# A nanobody against a cyclophilin-like protein from Cohaesibacter

The target was a cyclophilin-like protein from Cohaesibacter, possibly a single domain of it. All structures and binding effects here were computed rather than measured, and may be mistaken.

Target: MLVIASVGTSGAKAEEGKTKAMATETRITLTIKGTVINAVLNDSKTAKDLLDRLPLTLQLQGYEFDFCGVMPEGLAYKESDATTGWKNGDIAFGPGANWFTILYGGEEQSGDSGPLVKFGRISDPLSRLDALPRSISVTLAKAD

Starting nanobody: EVQLVESGGGLVQAGGSLRLSCVASGIDFLSNMMAWYRQPPGNERDWVATIQNDITGYADSVKGRFTVSRDNAKNTLYLQMNSLEPEDTATYYCWDKFNNIWGQGTLVTVSS

The two are predicted to dock like this:
């Protein structure tokens, strides 16, 4: 029985599985004093580590390009996932200062910045961040 | 103008202790996030410790031995270093995220 099942079926399932894996990004919410902002995490080692800790409350301070706060216990990451640059909307971990960051500006100037592990992104319009105060307490939770 | 000046470095025997200071001048609203970094001879600058308000974070290599703190009345950031090892030999820098400024560094040498 020659393998016909292994050729067509395997290839199609693998590509379909990878496509569905990308579509199955994990949804989370960020809640600040009743404001709920939607985000998604990818399937990285870092994203999985954060998910295992949810619900989690972080204290973040607003800066020129990000809301950023120190994590007492850093997130796990693969060294190859720590890269320079970002896109506005990225949620990232900074191993170089053990921080959690939500990046909302400066992507065109970011090319040499980092390294950061980008493991998620804000899925709402970033303008929703404009109304937040400079100092925020953010509760991260899995979305249903 | 904001300036950061480190002091307290020097030569110390392995197992010893040292306290570094970083004095901020030119501001009374120093950033809520400050950090210590170190650069071992011939190597890249490595993160050591961060403080944000009352929240601290440490590199694995220094947890339990180093303590970051600050005295807002003196505009001074501290790094208490205990149980020093030869691998702790480096130039130590303080950093202020809000102003994105670095001090000039203070050398720590730990002899075996």

Residues are numbered sequentially along each chain, not by an antibody scheme. The starting design sat across target strands and adjoining loops. In CDR1, M33 covered the target's C68, G69, V70 and W99, while N32 hydrogen-bonded to Q61. In CDR2, T50, Q52 and I55 surrounded target V70. Framework Y37 and W47 met the target loop at G96 and A97. In CDR3, W95 touched target W99, F98 leaned on Y63, and K97 formed a salt bridge with D66. Each variant was compared with the parent, the best design up to that point.

1. Variant S31Y+W95L, scored against the target, showed a large predicted loss in affinity. Binder S31 had made no steady contact, whereas W95 had rested against target W99. Leucine offers less surface than tryptophan, but with no reliable pose, neither swap could be singled out.

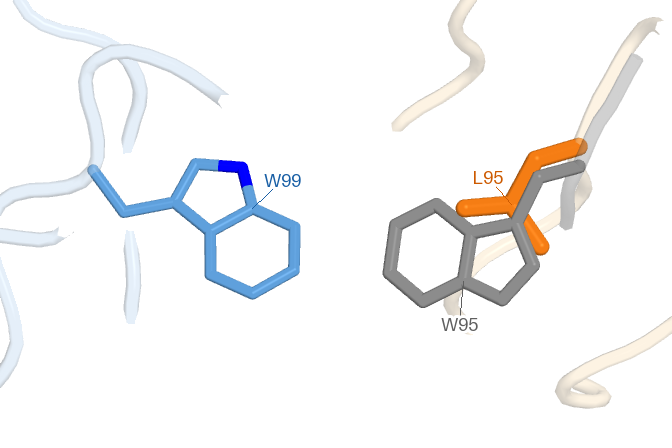
W95L near target W99, with the old side chain gray, the new one orange and target residues blue. Dashes in these pictures mark polar contacts in a single prediction; the discussion ignores those that don't recur across predictions.

2. S31F+I55P greatly weakened predicted binding. Binder I55 had lain against target V70 and P72. Proline may have shortened that reach or strained CDR2, though the new ring at 31 was also suspect, and the model found no dependable placement.

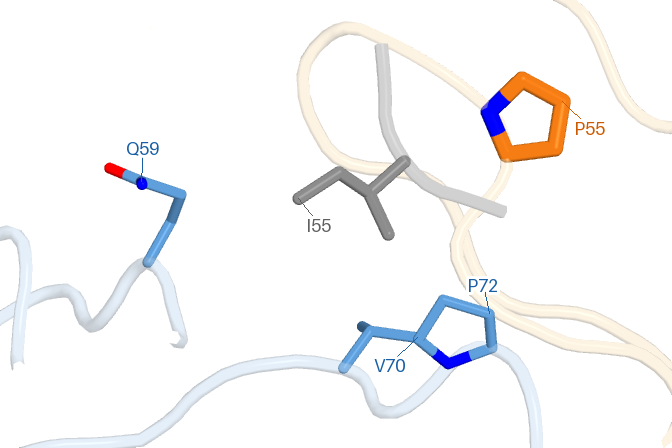
I55P, laid onto the earlier design's pose, with target Q59, V70 and P72.

3. For predicted binding, N32D+T50A was about neutral. Binder residue 32 traded its hydrogen bond to target Q61 for a salt bridge with R134, and Q52 gained a bond to target Y63. A50 lost threonine's bond to the target's A97 backbone and only grazed V70 and W99. Gains and losses may have cancelled.

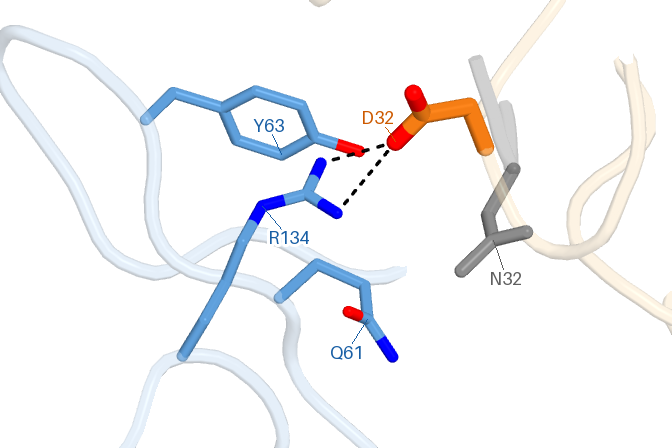
N32D with target Q61, Y63 and R134.

4. Variant G57A+N100D brought a large gain in computed affinity and became the parent. Binder G57 had only brushed target V70, but alanine's methyl settled against P72 and N98. The binder's M33 backbone also gained a hydrogen bond to target Y63. Position 100 in CDR3 made no steady contact before or after, so filling a small gap at 57 was the likelier, though unproven, cause.

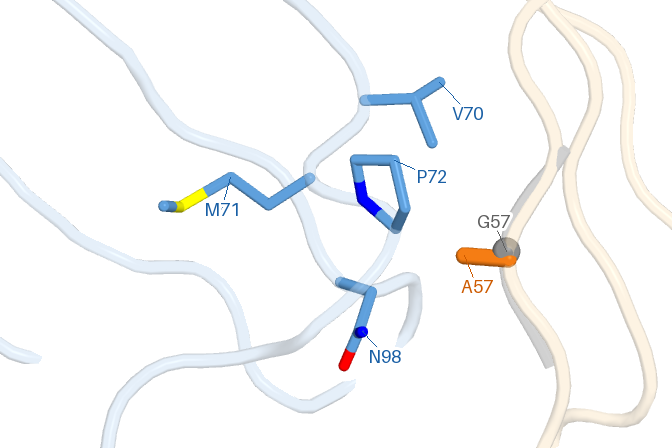
G57A with target V70, M71, P72 and N98.

5. F29V+T56I weakened predicted binding. Binder position 29 stayed clear of the target, and 56 went from skimming target V70 and P72 to skimming P72 alone. The M33 backbone bond to target Y63 disappeared, perhaps because the smaller valine gave CDR1 less internal support.

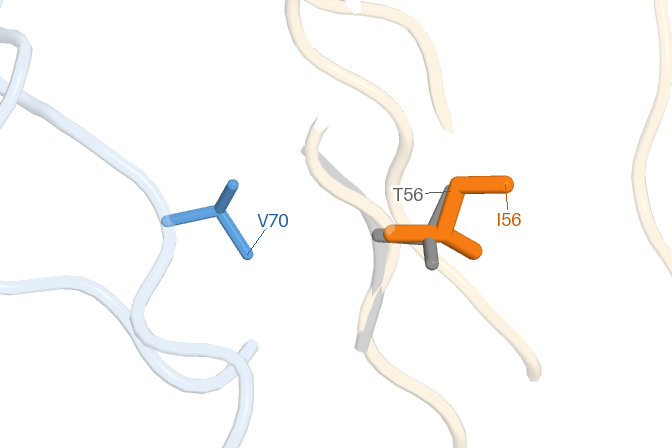
T56I with target V70.

6. For binding, A57H+W95Y was predicted to be strongly detrimental, and the nanobody adopted a different pose. Binder H57 left alanine's site at target P72 and N98 for Q61, G62 and Y63, while Y95 lay against target A97 and W99. Histidine was plausibly too large for the original niche, and its new hydrogen bonds did not compensate.

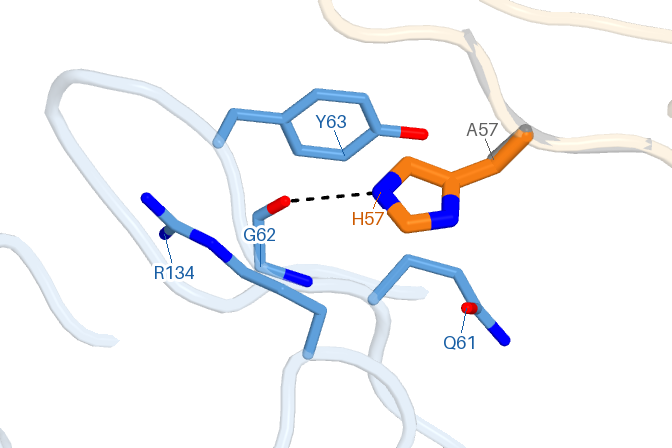
A57H, with the old binder laid onto the new pose, beside target Q61, G62, Y63 and R134.

7. Variant M33V+A57P suffered a large predicted loss in affinity and could not be placed with confidence. Short, branched valine probably could not span target C68 through V70 and W99 as methionine had, and proline may have distorted the binder's backbone beside target P72.

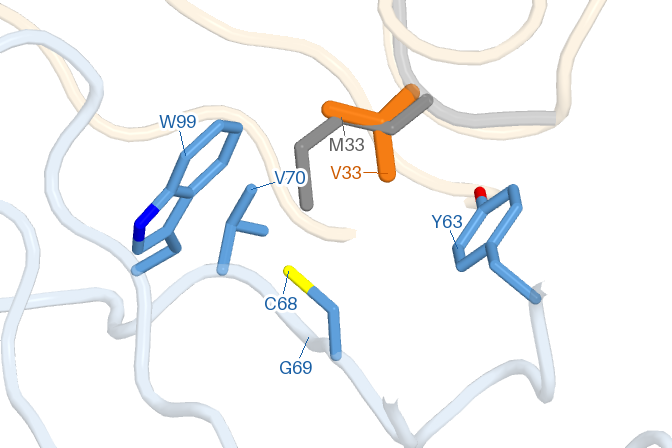
M33V with target Y63, C68, G69, V70 and W99.

8. N32W+W95V sharply weakened modelled binding. Binder N32 had lightly touched target Y63 and W95 had met W99, but neither replacement held a steady contact. Every swap at 95 had accompanied a large loss, suggesting a need for tryptophan's bulk, although none was made alone.

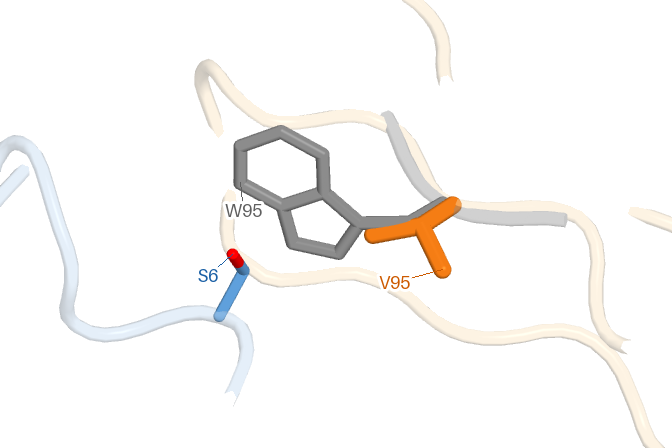
W95V, with the old binder laid onto the new pose, beside target S6.

9. For predicted binding, T50A+A57V was strongly detrimental. Binder A50 lost the bond to the target's A97 backbone, and V57 met target V70 and P72 instead of P72 and N98. Binder M33, Y37 and W47 lost contacts with target C68, G96 and N98, respectively, while F98 gained one with R134. Since T50A had been tolerated in variant 3, valine may have wedged the surfaces apart.

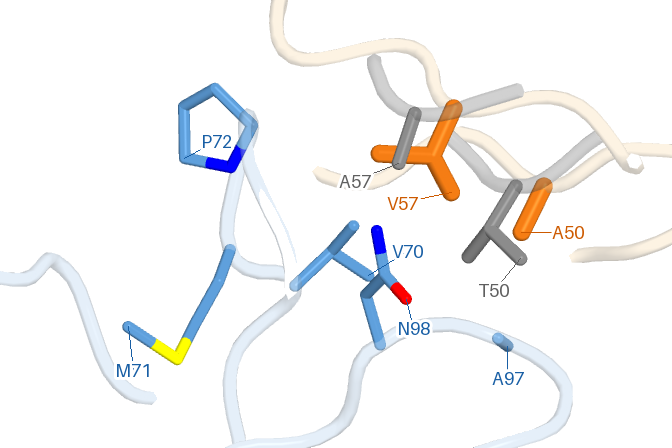
A57V and T50A with target V70, M71, P72, A97 and N98.

10. Variant N32D+I55L showed essentially no change in predicted affinity. Binder D32 engaged target Q61, hydrogen-bonded to Y63 and again paired with R134. However, L55 kept only V70 of isoleucine's target partners Q59, V70 and P72, and the M33 backbone bond was lost. Once more, the salt bridge came without a net benefit.

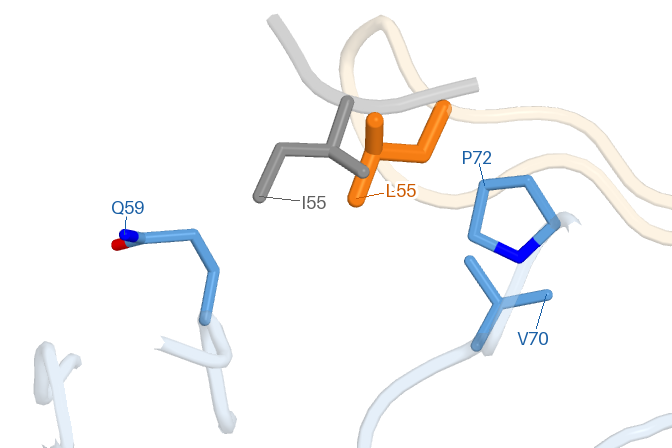
I55L with target Q59, V70 and P72.

11. N32H+F98P strengthened predicted binding and became the parent. Binder H32 still only grazed target Y63, and P98 lay against that ring as phenylalanine had. The differences arose elsewhere: binder S31 gained contact with target Q61 and a backbone hydrogen bond to Y63, while W95 lost contact with W99. Proline suits an aromatic face and may have stiffened CDR3, but either swap could have reseated CDR1.

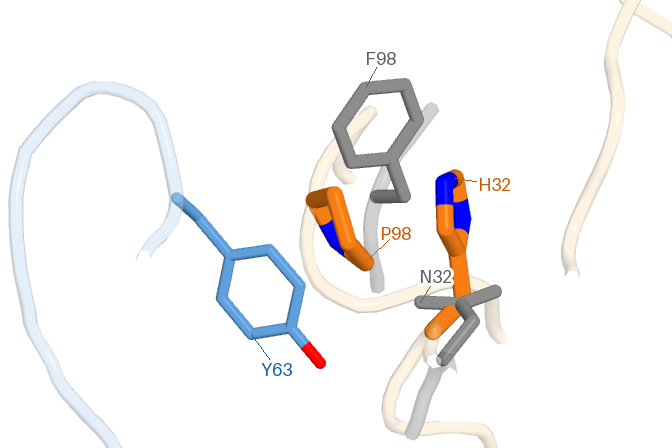
F98P and N32H with target Y63.

12. For binding, T50D+P98I was computed to be strongly detrimental, and no trustworthy pose emerged. Binder T50 had lain between target V70 and the A97 backbone, where burying a charge would probably be costly. Removing proline from beside target Y63 may have added to the loss.

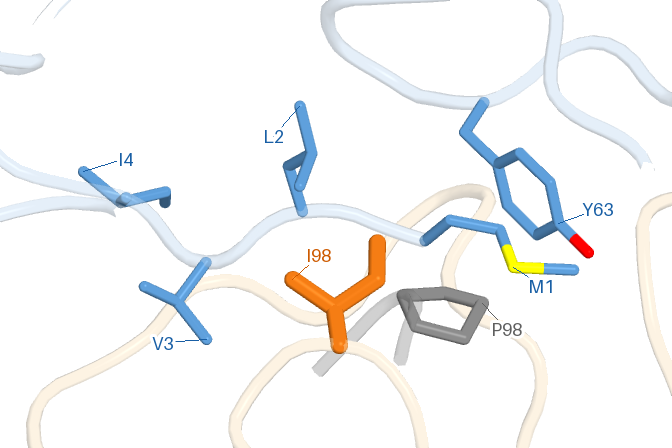
P98I with target M1, L2, V3, I4 and Y63.

13. Variant M33L+P98F gave a predicted loss in affinity. Binder L33 kept the backbone bond and most of methionine's contacts, but no longer reached target G69. F98 still met target Y63, though binder K97 no longer did. The larger ring may have shifted its neighbor.

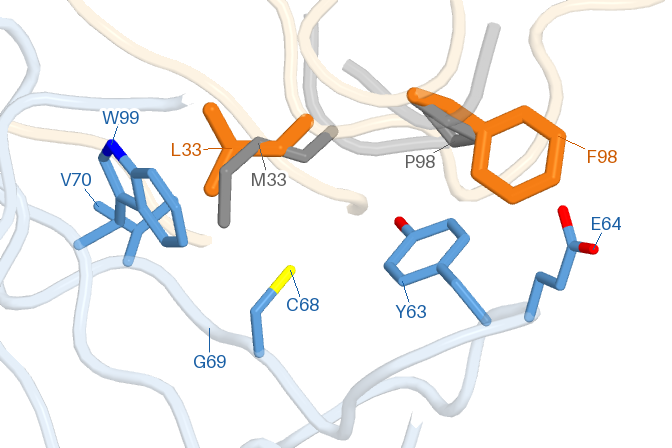
M33L and P98F with target Y63, E64, C68, G69, V70 and W99.

14. I55Y+P98L weakened predicted binding. Binder Y55 retained target Q59 but left V70 and P72, and L98 made only glancing contact with Y63. Binder S31 lost both its contacts and T50 lost target V70, while Q52 gained Q61 and W95 regained W99. The bulkier side chains apparently fitted these surfaces less closely.

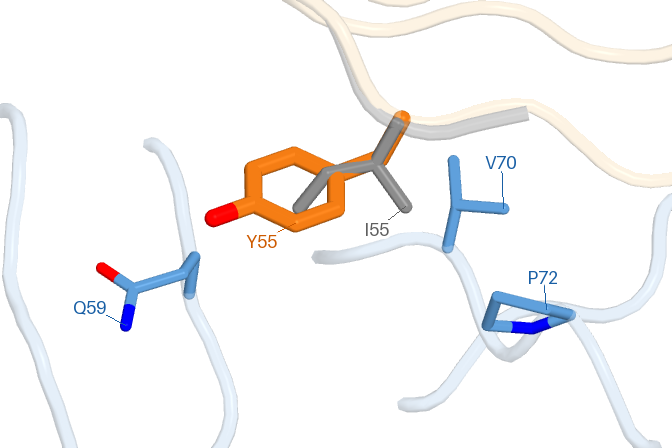
I55Y with target Q59, V70 and P72.

15. For predicted binding, M33L+A57S was about neutral, so the parent stood. Binder L33 gave up target C68 and G69. S57 stayed against target P72 and hydrogen-bonded to N98 and the M71 and P72 backbone, while binder T50 and Q52 added contacts with target A97 and V70. Serine seemed small enough for the niche, and its bonds may have offset leucine's poorer coverage.

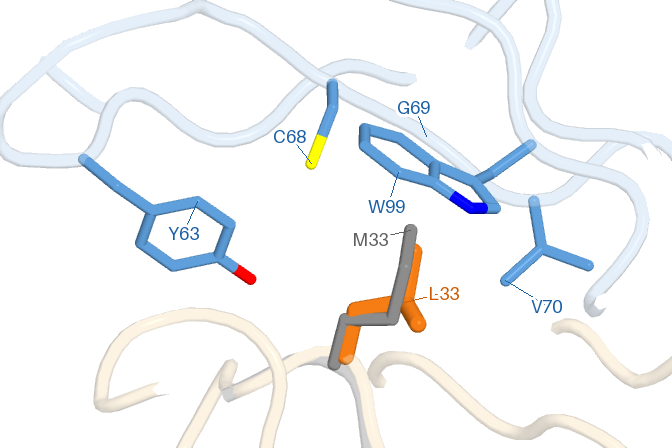
M33L with target Y63, C68, G69, V70 and W99.

The best design was variant 11, carrying N32H+G57A+F98P+N100D, and it was predicted to bind far better than the start.

Final nanobody: EVQLVESGGGLVQAGGSLRLSCVASGIDFLSHMMAWYRQPPGNERDWVATIQNDITAYADSVKGRFTVSRDNAKNTLYLQMNSLEPEDTATYYCWDKPNDIWGQGTLVTVSS

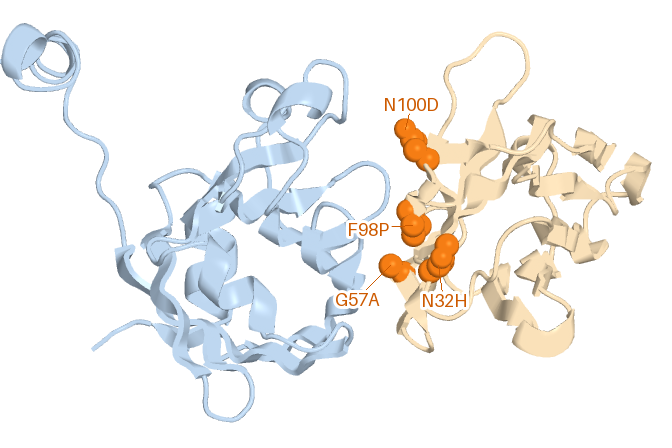
The final complex, with the target pale blue, the binder pale orange and side chains that differ from the start as orange spheres.

The predictions favored close nonpolar contact along target C68 to P72 and W99: flexible methionine at binder 33, isoleucine at 55, and a small residue at 57, either alanine or serine. Around target Y63, they favored proline at binder 98, backbone hydrogen bonds from S31 and M33, and a side-chain bond from Q52. Binder K97 supplied the charge for target D66, while Y37, W47 and T50 held the G96 to N98 stretch.

Because swaps came in pairs, the cautions are inferences. The predictions disfavored larger residues or proline at binder 57, aromatics at 31, valine at 33, a charge at 50, and proline or tyrosine at 55. They also favored keeping W95, perhaps for the nanobody's own structure, since it no longer contacted target W99 in the final design.